# Fitting an antibody to the helical face of Enterocin A immunity protein

This site on the Enterocin A immunity protein from Clostridium poses a mixed chemical problem. Its helices display tyrosines and a small hydrophobic patch among acidic and basic side chains, so a binder has to cover nonpolar surface while finding partners for charges of both signs. All structures and binding changes described here were predicted by a computational model, not observed in an experiment.

Target sequence: MEKKIINVDEDTIHKIISELKEIQDLTPDDAIKFRINNLLSIIEKLSSKNESDSIEEIIYKKMKESVSRNPELNVKLYMLYRSLSDGRISEEKAKEMYETYVQMYPYDTLIY

Starting antibody Fv: VH: QVQLQESGPGLVKPSETLSLTCTVSGFSLDFADLHWVRQAPGKGLEWLGVIILLVYTEYNTPFTSRLTISVDTSKNQFSLKLSSVTAADTAVYYCARKGFGSKYHWGQGTLVTVSS VL: EIVLTQSPDFQSVTPKEKVTITCRASQSVGKALHWYQQKPDQSPKLLIKHASKLVSGIPSRFSGSGSGTDFTLTINSLEAEDAATYYCQQTEDDSYTFGQGTKLEIK

In silico complex, binder last:
């Protein structure tokens, strides 16, 4: 059975991502934020990996993901994010610390 | 539209507690550093403190015994209480939120005068 | 405690000229130094973060340089609207210290 394929250029994908993130920043409604996160996740899976994500963005996303399921990692990543965004550490050091923290506080890999 | 707005009494008597509230619209308080900064008339900016992860506070050293910063997530507000005020505490008080990408949003400021 | 000292405290400047403001830290702050503009009766506005990174929406005539203890804010062709007080701030530690400010006026 053949799947229907729709071709979308990379610039359109990036524009959609940018608009969704802006709406997420503009709304206080947690239900809307949750739905936007779901859409962002779907789009990330459909697109080629965007190698332009900064370490600050990578840490921020992992921090938000970890809040309920990995509280120890969440606190470490938030403090790491603060240090990076305040300019206290380099991006290079932040990558090193990020990888260390993820290894030290692994998620539960047993799923379902 | 993101806005921060300070509210509270404009006049406080010496020895009493100065109490201000910052109402944030357009963003949640989550994953943001929430600051208080003041500026005495004709003077420079003075950082007062920050609340982090809604619970962890850091205060500027001269204020550690008098300053409390707290959060009310149900109202999307964070607050400042400064006890035992004197005329030296007369200033414009600003709230500020630092979010992703070091984006700061500042309130307009509110003047608090300490006078008998 | 980290003390930031700006120079000059006050400067009167002709439009279109280049303006340089310095900030010196009492100990190293690395690149954790930021520049703010404050116009009369307004809240502070971030211009430069991490010593040299121009904030989105800020005119390119503004630039920053330095690391460690010595920092410079430059305005490469002063406009009348740039009349304001400028502050440096460090975020290397949790004291978040501001400099005393540099007031620019237009001649």
């Amino acid at each position: 059975m053949e799947k229907k394929i729709i071709n979308v250029d990379e610039d359109t994908i990036h524009k959609i991502i940018s608009e969704l993130k802006e709406i997420q920043d503009l709304t206080p409604d947690d239900a809307i934020k949750f739905r936007i996160n779901n859409l962002l996740s779907i789009i990330e899976k459909l697109s080629s990996k965007n190698e332009s994500d900064s370490i600050e963005e990578i840490i921020y996303k992992k921090m938000k993901e970890s809040v309920s399921r990995n509280p120890e990692l969440n606190v470490k990543l938030y403090m790491l994010y603060r240090s990076l965004s305040d300019g206290r550490i380099s991006e290079e050091k932040a990558k090193e610390m990020y990888e260390t923290y993820v290894q030290m506080y692994p998620y539960d890999t047993l799923i379902y | 539209q993101v806005q921060l707005q300070e509210s509270g009494p404009g006049l406080v008597k010496p020895s009493e507690t100065l109490s201000l509230t910052c109402t944030v619209s357009g963003f949640s308080l989550d994953f943001a550093d929430l600051h208080w900064v003041r500026q005495a008339p004709g003077k420079g900016l003075e950082w007062l403190g920050v609340i982090i992860l809604l619970v962890y506070t850091e205060y500027n050293t001269p204020f550690t015994s008098r300053l409390t910063i707290s959060v009310d997530t149900s109202k999307n507000q964070f607050s400042l209480k400064l006890s035992s005020v004197t005329a030296a505490d007369t200033a414009v008080y600003y709230c500020a939120r630092k979010g992703f990408g070091s984006k700061y949003h500042w309130g307009q400021g509110t003047l608090v005068t300490v006078s008998s | 405690e980290i003390v930031l000292t700006q120079s000059p405290d006050f400067q009167s400047v002709t439009p279109k000229e280049k303006v340089t403001i310095t900030c010196r830290a009492s100990q190293s702050v690395g690149k954790a130094l930021h520049w703010y503009q404050q116009k009369p009766d307004q809240s502070p506005k971030l211009l430069i973060k991490h010593a040299s990174k121009l904030v989105s929406g800020i005119p390119s005539r503004f630039s920053g340089s330095g690391s460690g203890t010595d920092f410079t804010l430059t305005i490469n062709s002063l406009e009348a609207e740039d009349a304001a007080t400028y502050y440096c701030q460090q975020t290397e530690d949790d004291s978040y210290t501001f400099g005393q400010g540099t007031k620019l006026e237009i001649k």

Binder residues carry HC (heavy chain) or LC (light chain), and unprefixed residues belong to the target. Numbering is sequential along each chain. Each variant was built on, and compared with, the current lead, initially the starting Fv.

## The heavy-chain loops and the helical face

HC G101R with LC D93E ranked about the same as the start and was not kept. HC Arg101 preserved the glycine's backbone hydrogen bonds to Glu56 and Tyr81 and added a salt bridge to Glu57, but HC Phe100 stopped resting against Glu56. LC position 93 only grazed Arg88 with either acid. An exposed ion pair competes with water, which may explain the lack of gain.

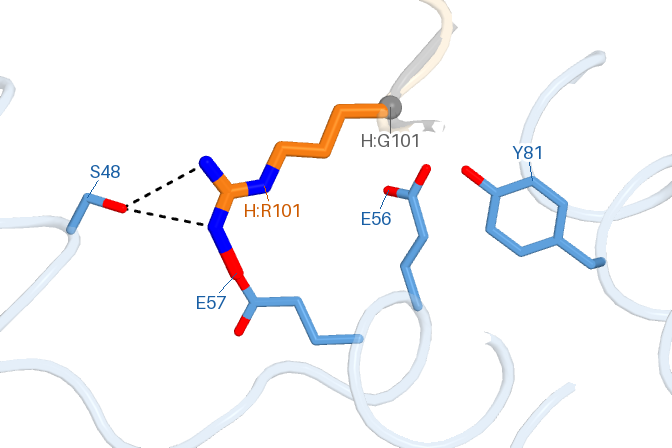
HC G101R near Glu56, Glu57 and Tyr81, with the old binder overlaid on the new pose, the old side chain gray, the new one orange and target residues blue. Here and below, any dashes link polar atoms that lie close in one sampled model; the discussion ignores those that don't recur across predictions.

HC F31N/Y56F ranked better and became the current lead. HC Phe31 had lain against Met63, Lys64 and Val67; the asparagine kept Met63, reached Tyr78 and hydrogen-bonded to Asn74, while HC Asp30 took up Val67. HC position 56 lost its hydroxyl and a marginal contact with Met79. An amide plausibly suited this partly polar spot, though neither change was tested alone.

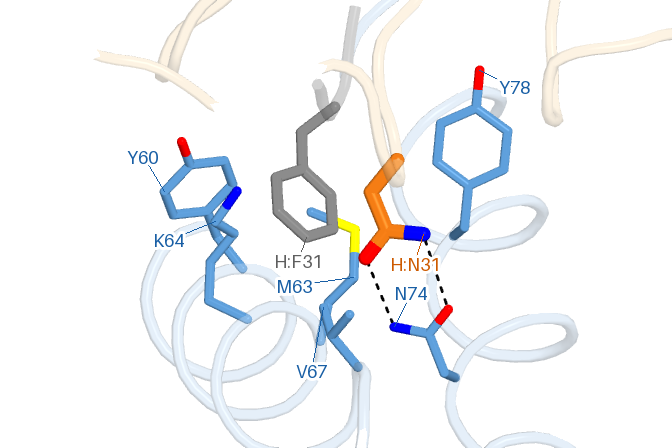
HC F31N among Met63, Lys64, Val67, Asn74 and Tyr78.

HC G101R with LC H50Y was less likely to bind, by the model. The pose shifted, and the arginine paired with Glu10, while the backbone bond from HC position 101 to Tyr81 disappeared. LC His50 had bonded to the backbones of Ser85 and Gly87; the larger tyrosine kept only the Ser85 bond. HC Asn31 also left Met63 and Asn74.

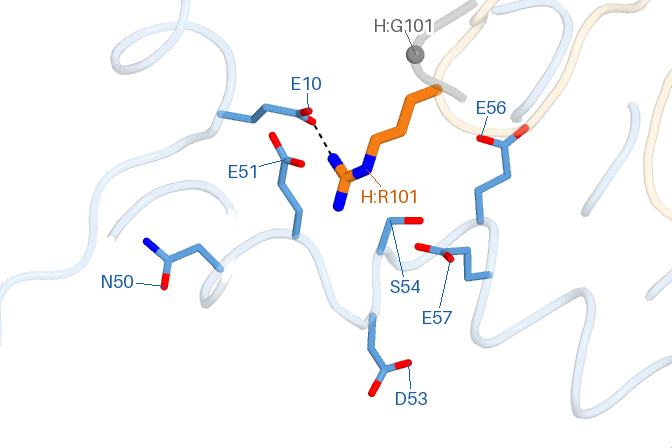
HC G101R near Glu10, Glu51, Ser54 and Glu56, with the old binder overlaid on the new pose.

HC D30Y/N31D with LC D93R ranked worse. HC Tyr30 found no stable replacement for the Val67 contact, and HC Asp31 traded Met63, Asn74 and Tyr78 for bonds to Tyr60 and Lys64. LC Arg93 lost the backbone bond to Arg88. The binder moved and HC Ala32 and HC Asp33 lost their bonds to Tyr78, a cost the new Lys64 salt bridge apparently did not cover.

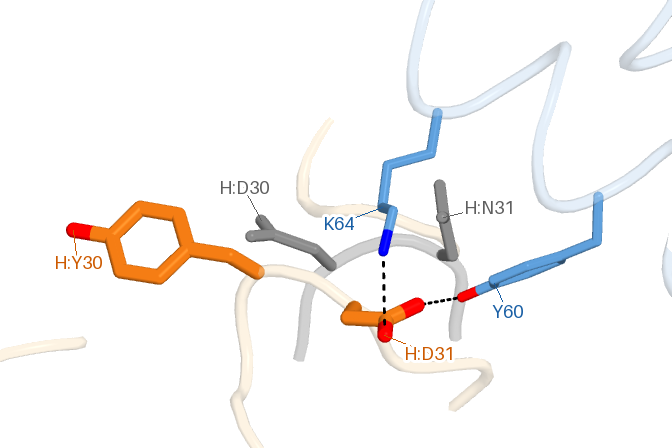
HC D30Y/N31D beside Tyr60 and Lys64, with the old binder overlaid on the new pose.

HC G101R/S102N left the ranking essentially unchanged, so the current lead stayed. HC Arg101 gained a salt bridge to Glu57 and contact with Tyr60 but gave up the backbone bond to Glu56. HC Asn102 lost the serine's bond to the Ser85 backbone, and HC Asn31 released Asn74. Gains and losses seem to have cancelled.

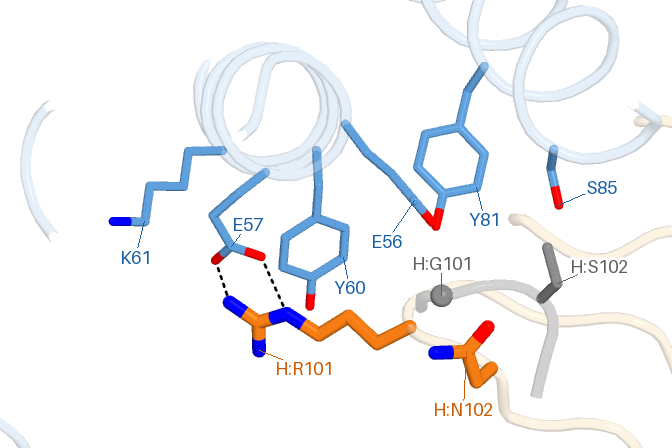
HC G101R/S102N with Glu56, Glu57, Tyr60, Tyr81 and Ser85.

## Around Arg82, Asp86 and the adjoining loop

HC G99E/G101S with LC D94E ranked worse. Previously HC Gly99 had brushed Tyr81, HC Gly101 had bonded to Glu56 and Tyr81, and LC Asp94 had paired with Arg82 and Arg88. In the altered pose, none of the replacements held a stable contact. Glycine allows unusual backbone shapes and glutamate places its charge farther out than aspartate, so either loop could have lost its fit.

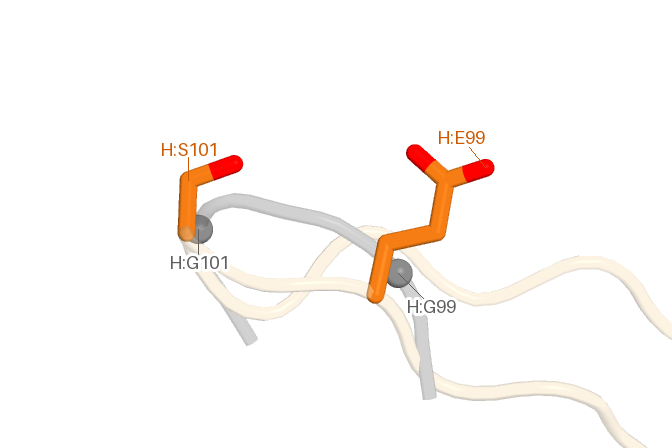
HC G99E/G101S, with the old binder overlaid on the new pose and no target residue near enough to draw.

With LC H50T/E92D, the model judged binding less likely. LC Thr50 only skimmed Ser85 and Gly87, where the histidine had made close contact and hydrogen bonds, and LC position 92 remained at the fringe of Arg88. LC Asp94 also lost its Arg82 salt bridge. Together with the earlier tyrosine, this suggested that histidine's size and ring nitrogens suited that stretch of target backbone.

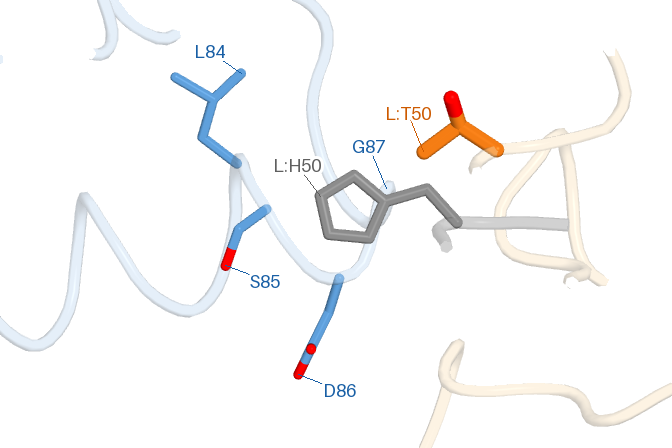
LC H50T beside Leu84, Ser85, Asp86 and Gly87.

The variant HC D30T/D33P ranked worse. HC Thr30 moved from Val67 to bond with Tyr60 and Lys64 as the binder repositioned. HC Pro33 lay against Tyr60 and Tyr81, but could reproduce neither the aspartate's hydrogen bond to Tyr78 nor its salt bridge to Arg82. Removing that acid was a plausible cost, although HC Asn31 also lost its earlier partners.

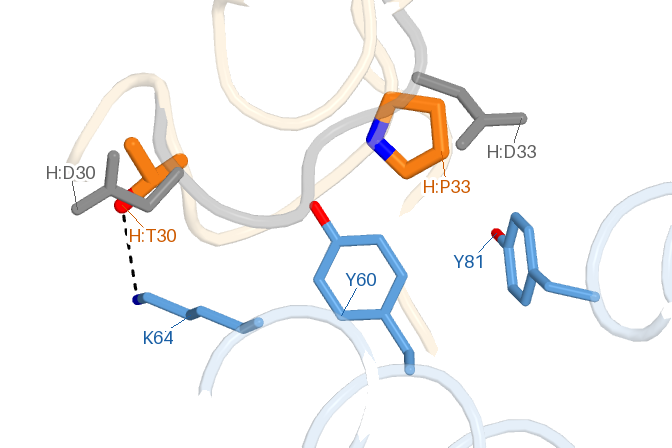
HC D30T/D33P near Tyr60, Lys64 and Tyr81, with the old binder overlaid on the new pose.

HC D33E/R97D with LC T91K came out less likely to bind in the model. HC Asp97 removed a positive charge near Lys64, but in the shifted pose HC Glu33 engaged Tyr81 without the old Arg82 salt bridge. LC Lys91 still touched Asp86, yet lost the threonine's bond to its backbone and formed no salt bridge. Charges that looked complementary did not end up paired.

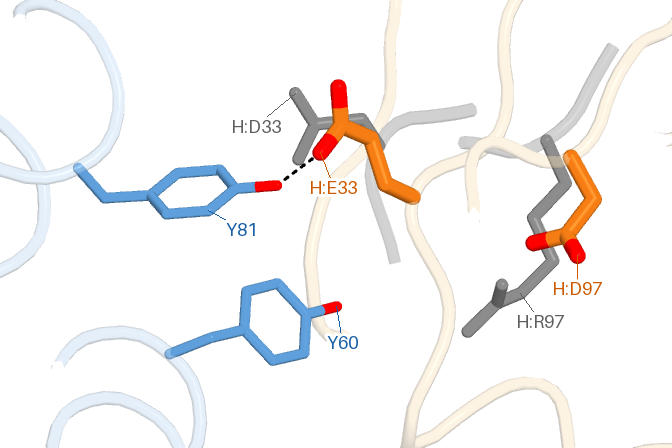
HC D33E/R97D with Tyr60 and Tyr81, the old binder overlaid on the new pose.

HC D33E/I52V with LC D93T ranked better and was carried forward as the current lead. This time HC Glu33 kept the Arg82 salt bridge while exchanging the Tyr78 hydrogen bond for bonds to Tyr81 and Ser85. The smaller HC Val52 retained Tyr78 but not Met79 or Arg82, and LC Thr93 preserved the backbone bond to Arg88.

The binder also resettled: HC Asp30 bonded to Tyr60 and paired with Lys64, HC Leu53 met Tyr60, and HC Asn31 left Met63 and Asn74. Glutamate's extra reach may have helped, but the preceding variant showed that it did not guarantee a gain.

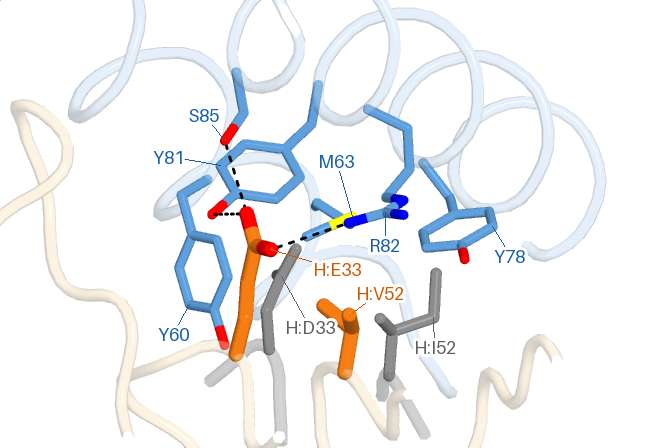
HC D33E/I52V among Tyr78, Tyr81, Arg82 and Ser85, with the old binder overlaid on the new pose.

## CDR-H3 and CDR-L3, from Glu56 to Arg88

HC V55I/S102N with LC E92L ranked worse than this new lead. HC position 55 stayed off the target, LC Leu92 kept the backbone bond to Arg88, and HC Asn102 turned a glancing contact with Ser85 into a hydrogen bond. However, the pose changed, separating HC Asp30 from Tyr60 and Lys64 and breaking the bond from HC Glu33 to Tyr81. Those losses probably outweighed the local gain.

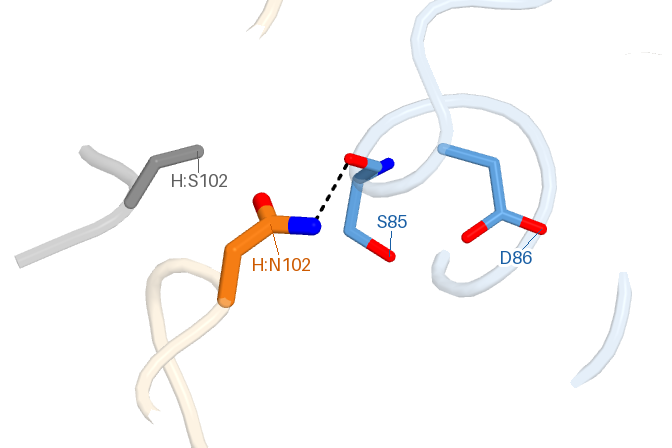
HC S102N beside Ser85 and Asp86.

HC F100I with LC Y96D was far less likely to bind, by the model. The ring of HC Phe100 had spread across Glu56, Glu57 and Tyr60, whereas isoleucine scarcely reached Glu57. LC Tyr96 had hydrogen-bonded to Arg82 and Asp86; the short aspartate held neither, and the binder shifted. Both aromatics offered reach and surface, but their shares of the loss could not be separated.

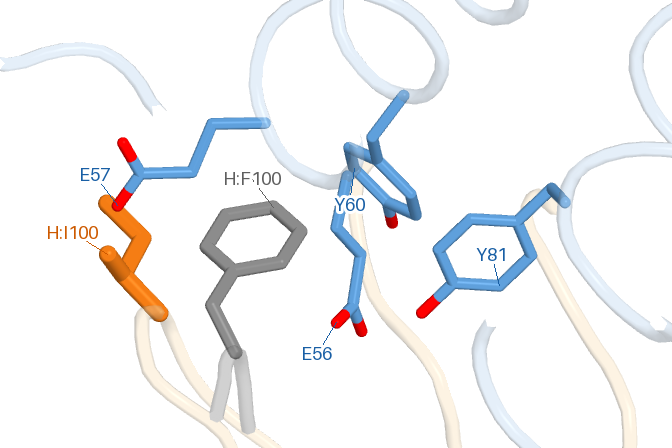
HC F100I with Glu56, Glu57, Tyr60 and Tyr81.

Combining HC V55I/G101R with LC E92L gave a far worse ranking. HC Arg101 paired with Glu57, and its backbone bonded to Tyr81 where the glycine's had bonded to Glu56. Contacts at the other changed positions were unaltered. Again the binder moved, losing the HC Asp30 links to Tyr60 and Lys64 and the HC Glu33 bond to Tyr81.

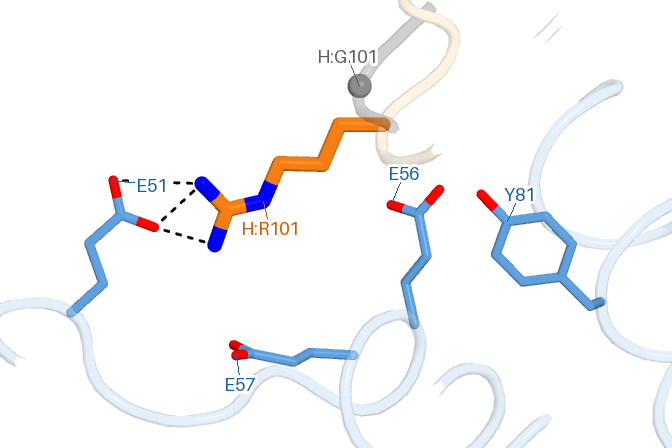
HC G101R near Glu51, Glu56, Glu57 and Tyr81.

HC G101R with LC E92L also ranked far worse, so a large drop did not require HC V55I. The arginine kept the Glu56 backbone bond and added salt bridges to Glu51 and Glu57, while LC Leu92 now leaned on Arg88. Yet the same HC Asp30 and HC Glu33 bonds vanished, suggesting that these attractive contacts came with a poorer overall placement.

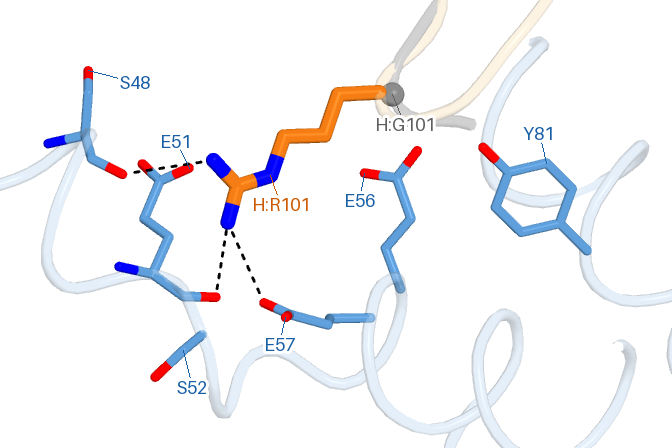
HC G101R among Glu51, Glu56, Glu57 and Tyr81, with the old binder overlaid on the new pose.

The model rated HC S102N with LC E92L less likely to bind. HC Asn102 again gained a bond to the Ser85 backbone and LC Leu92 kept its backbone bond to Arg88, while the shifted pose shed the same CDR-H1 bonds. The result resembled that of the variant that also carried HC V55I, implying that this noncontacting change mattered little.

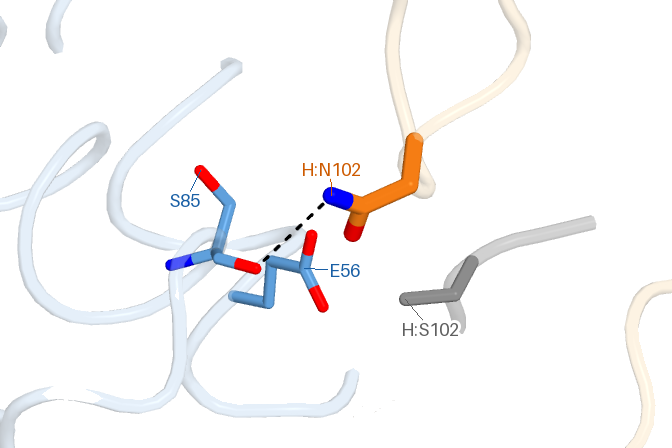
HC S102N with Glu56 and Ser85.

LC K53T/E92L ranked worse. Local contacts did not explain it: LC position 53 had no stable partner before or after, and LC position 92 kept its Arg88 backbone bond. Still, the same CDR-H1 bonds broke, as in every variant containing LC E92L. Losing an acid near Arg88 may have altered the docking, although that change was never made alone.

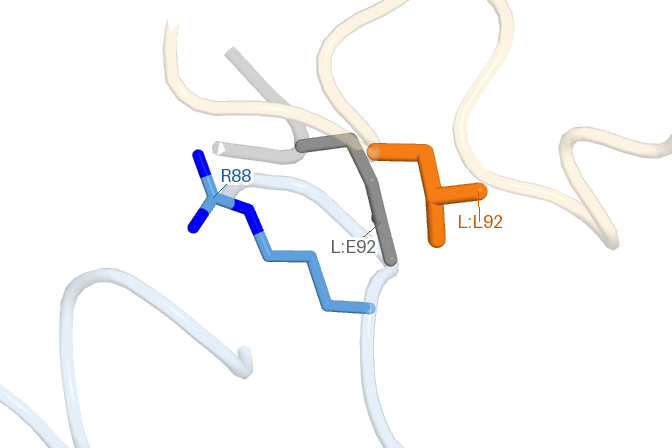
LC E92L beside Arg88.

## The polar cluster at Ser85 and Asp86

HC E33N/K98E was far less likely to bind, according to the model. No reliable placement emerged, so new contacts could not be assigned. In the current lead, HC Glu33 paired with Arg82, while HC Lys98 bonded to Ser85 and paired with Asp86. Neutralizing the first charge and reversing the second would be expected to undo that complementarity.

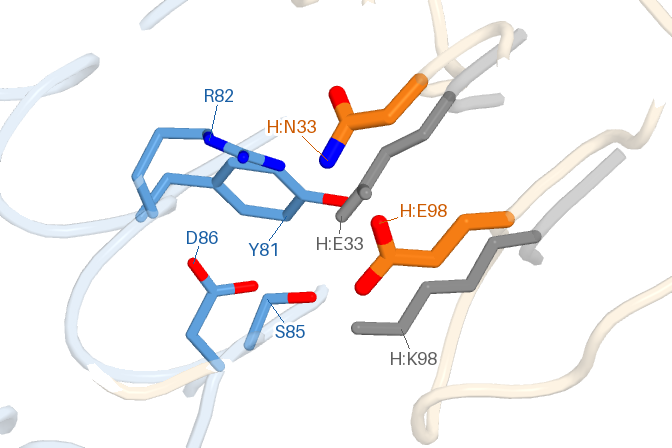
HC E33N/K98E overlaid on the earlier design's pose, near Tyr81, Arg82, Ser85 and Asp86.

HC K98Y with LC D94E ranked far worse, and its pose was too uncertain to interpret. Tyrosine could not supply the charge that HC Lys98 had offered Asp86, and lengthening LC Asp94 may have disturbed its Arg88 salt bridge. Both variants lacking the lysine fell sharply, pointing to an important role without isolating it.

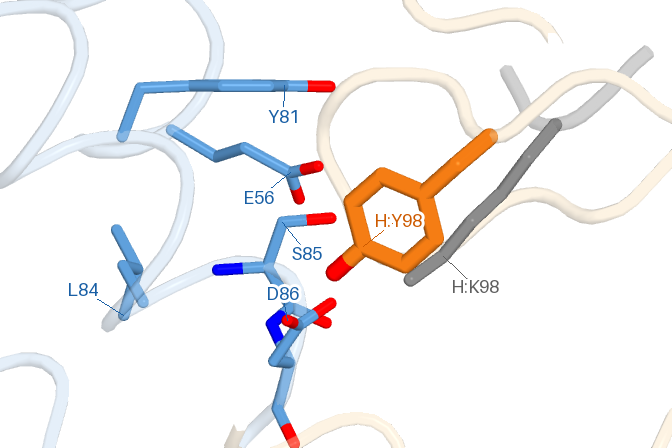
HC K98Y overlaid on the earlier design's pose, near Tyr81, Leu84, Ser85 and Asp86.

## The whole interface

The best design combined HC F31N/D33E/I52V/Y56F with LC D93T. It ranked far better than the start, and its interface was predicted with moderate confidence.

Final sequence: VH: QVQLQESGPGLVKPSETLSLTCTVSGFSLDNAELHWVRQAPGKGLEWLGVIVLLVFTEYNTPFTSRLTISVDTSKNQFSLKLSSVTAADTAVYYCARKGFGSKYHWGQGTLVTVSS VL: EIVLTQSPDFQSVTPKEKVTITCRASQSVGKALHWYQQKPDQSPKLLIKHASKLVSGIPSRFSGSGSGTDFTLTINSLEAEDAATYYCQQTETDSYTFGQGTKLEIK

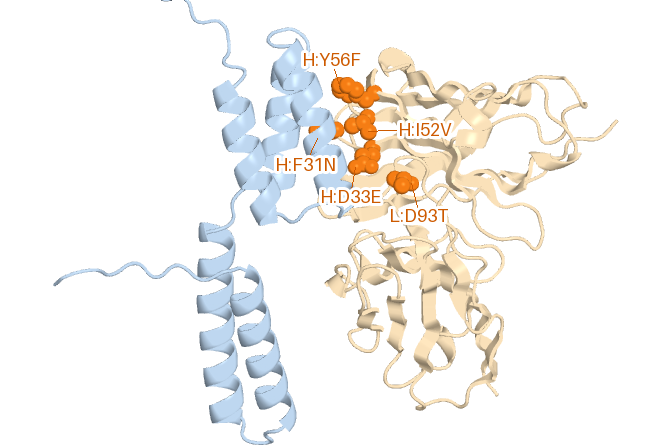
The final complex, with the target pale blue, the binder pale orange and side chains that differ from the start as orange spheres.

The predictions favored a precisely matched polar center. That meant glutamate at HC 33 reaching Tyr81, Arg82 and Ser85, and lysine at HC 98 engaging Ser85 and Asp86, where it perhaps also offset the closeness of HC Glu33 to Asp86. LC Tyr96 bonded to Arg82 and Asp86, with a short acid at LC 94 facing Arg88. LC His50 and LC Thr91 bonded to the target backbone from Ser85 to Gly87, while the backbone of LC 91 to 93 held Arg88.

Along the helices, the favored design supplied nonpolar cover: HC Leu53 against Tyr60, Met63 and Val67, HC Val52 and HC Phe56 on Tyr78, and an aromatic ring at HC 100 across Glu56, Glu57 and Tyr60. An acid at HC 30 paired with Lys64, and no variant replacing HC Gly101 ranked better.

Because changes came in groups, the cautions are inferences. The predictions argued against removing the central charges, shrinking HC Phe100 or LC Tyr96, replacing LC His50, or putting leucine at LC 92. They also gave no reward for reaching toward the target's glutamates with arginine at HC 101, and favored preserving the whole network of contacts over adding a salt bridge at its edge.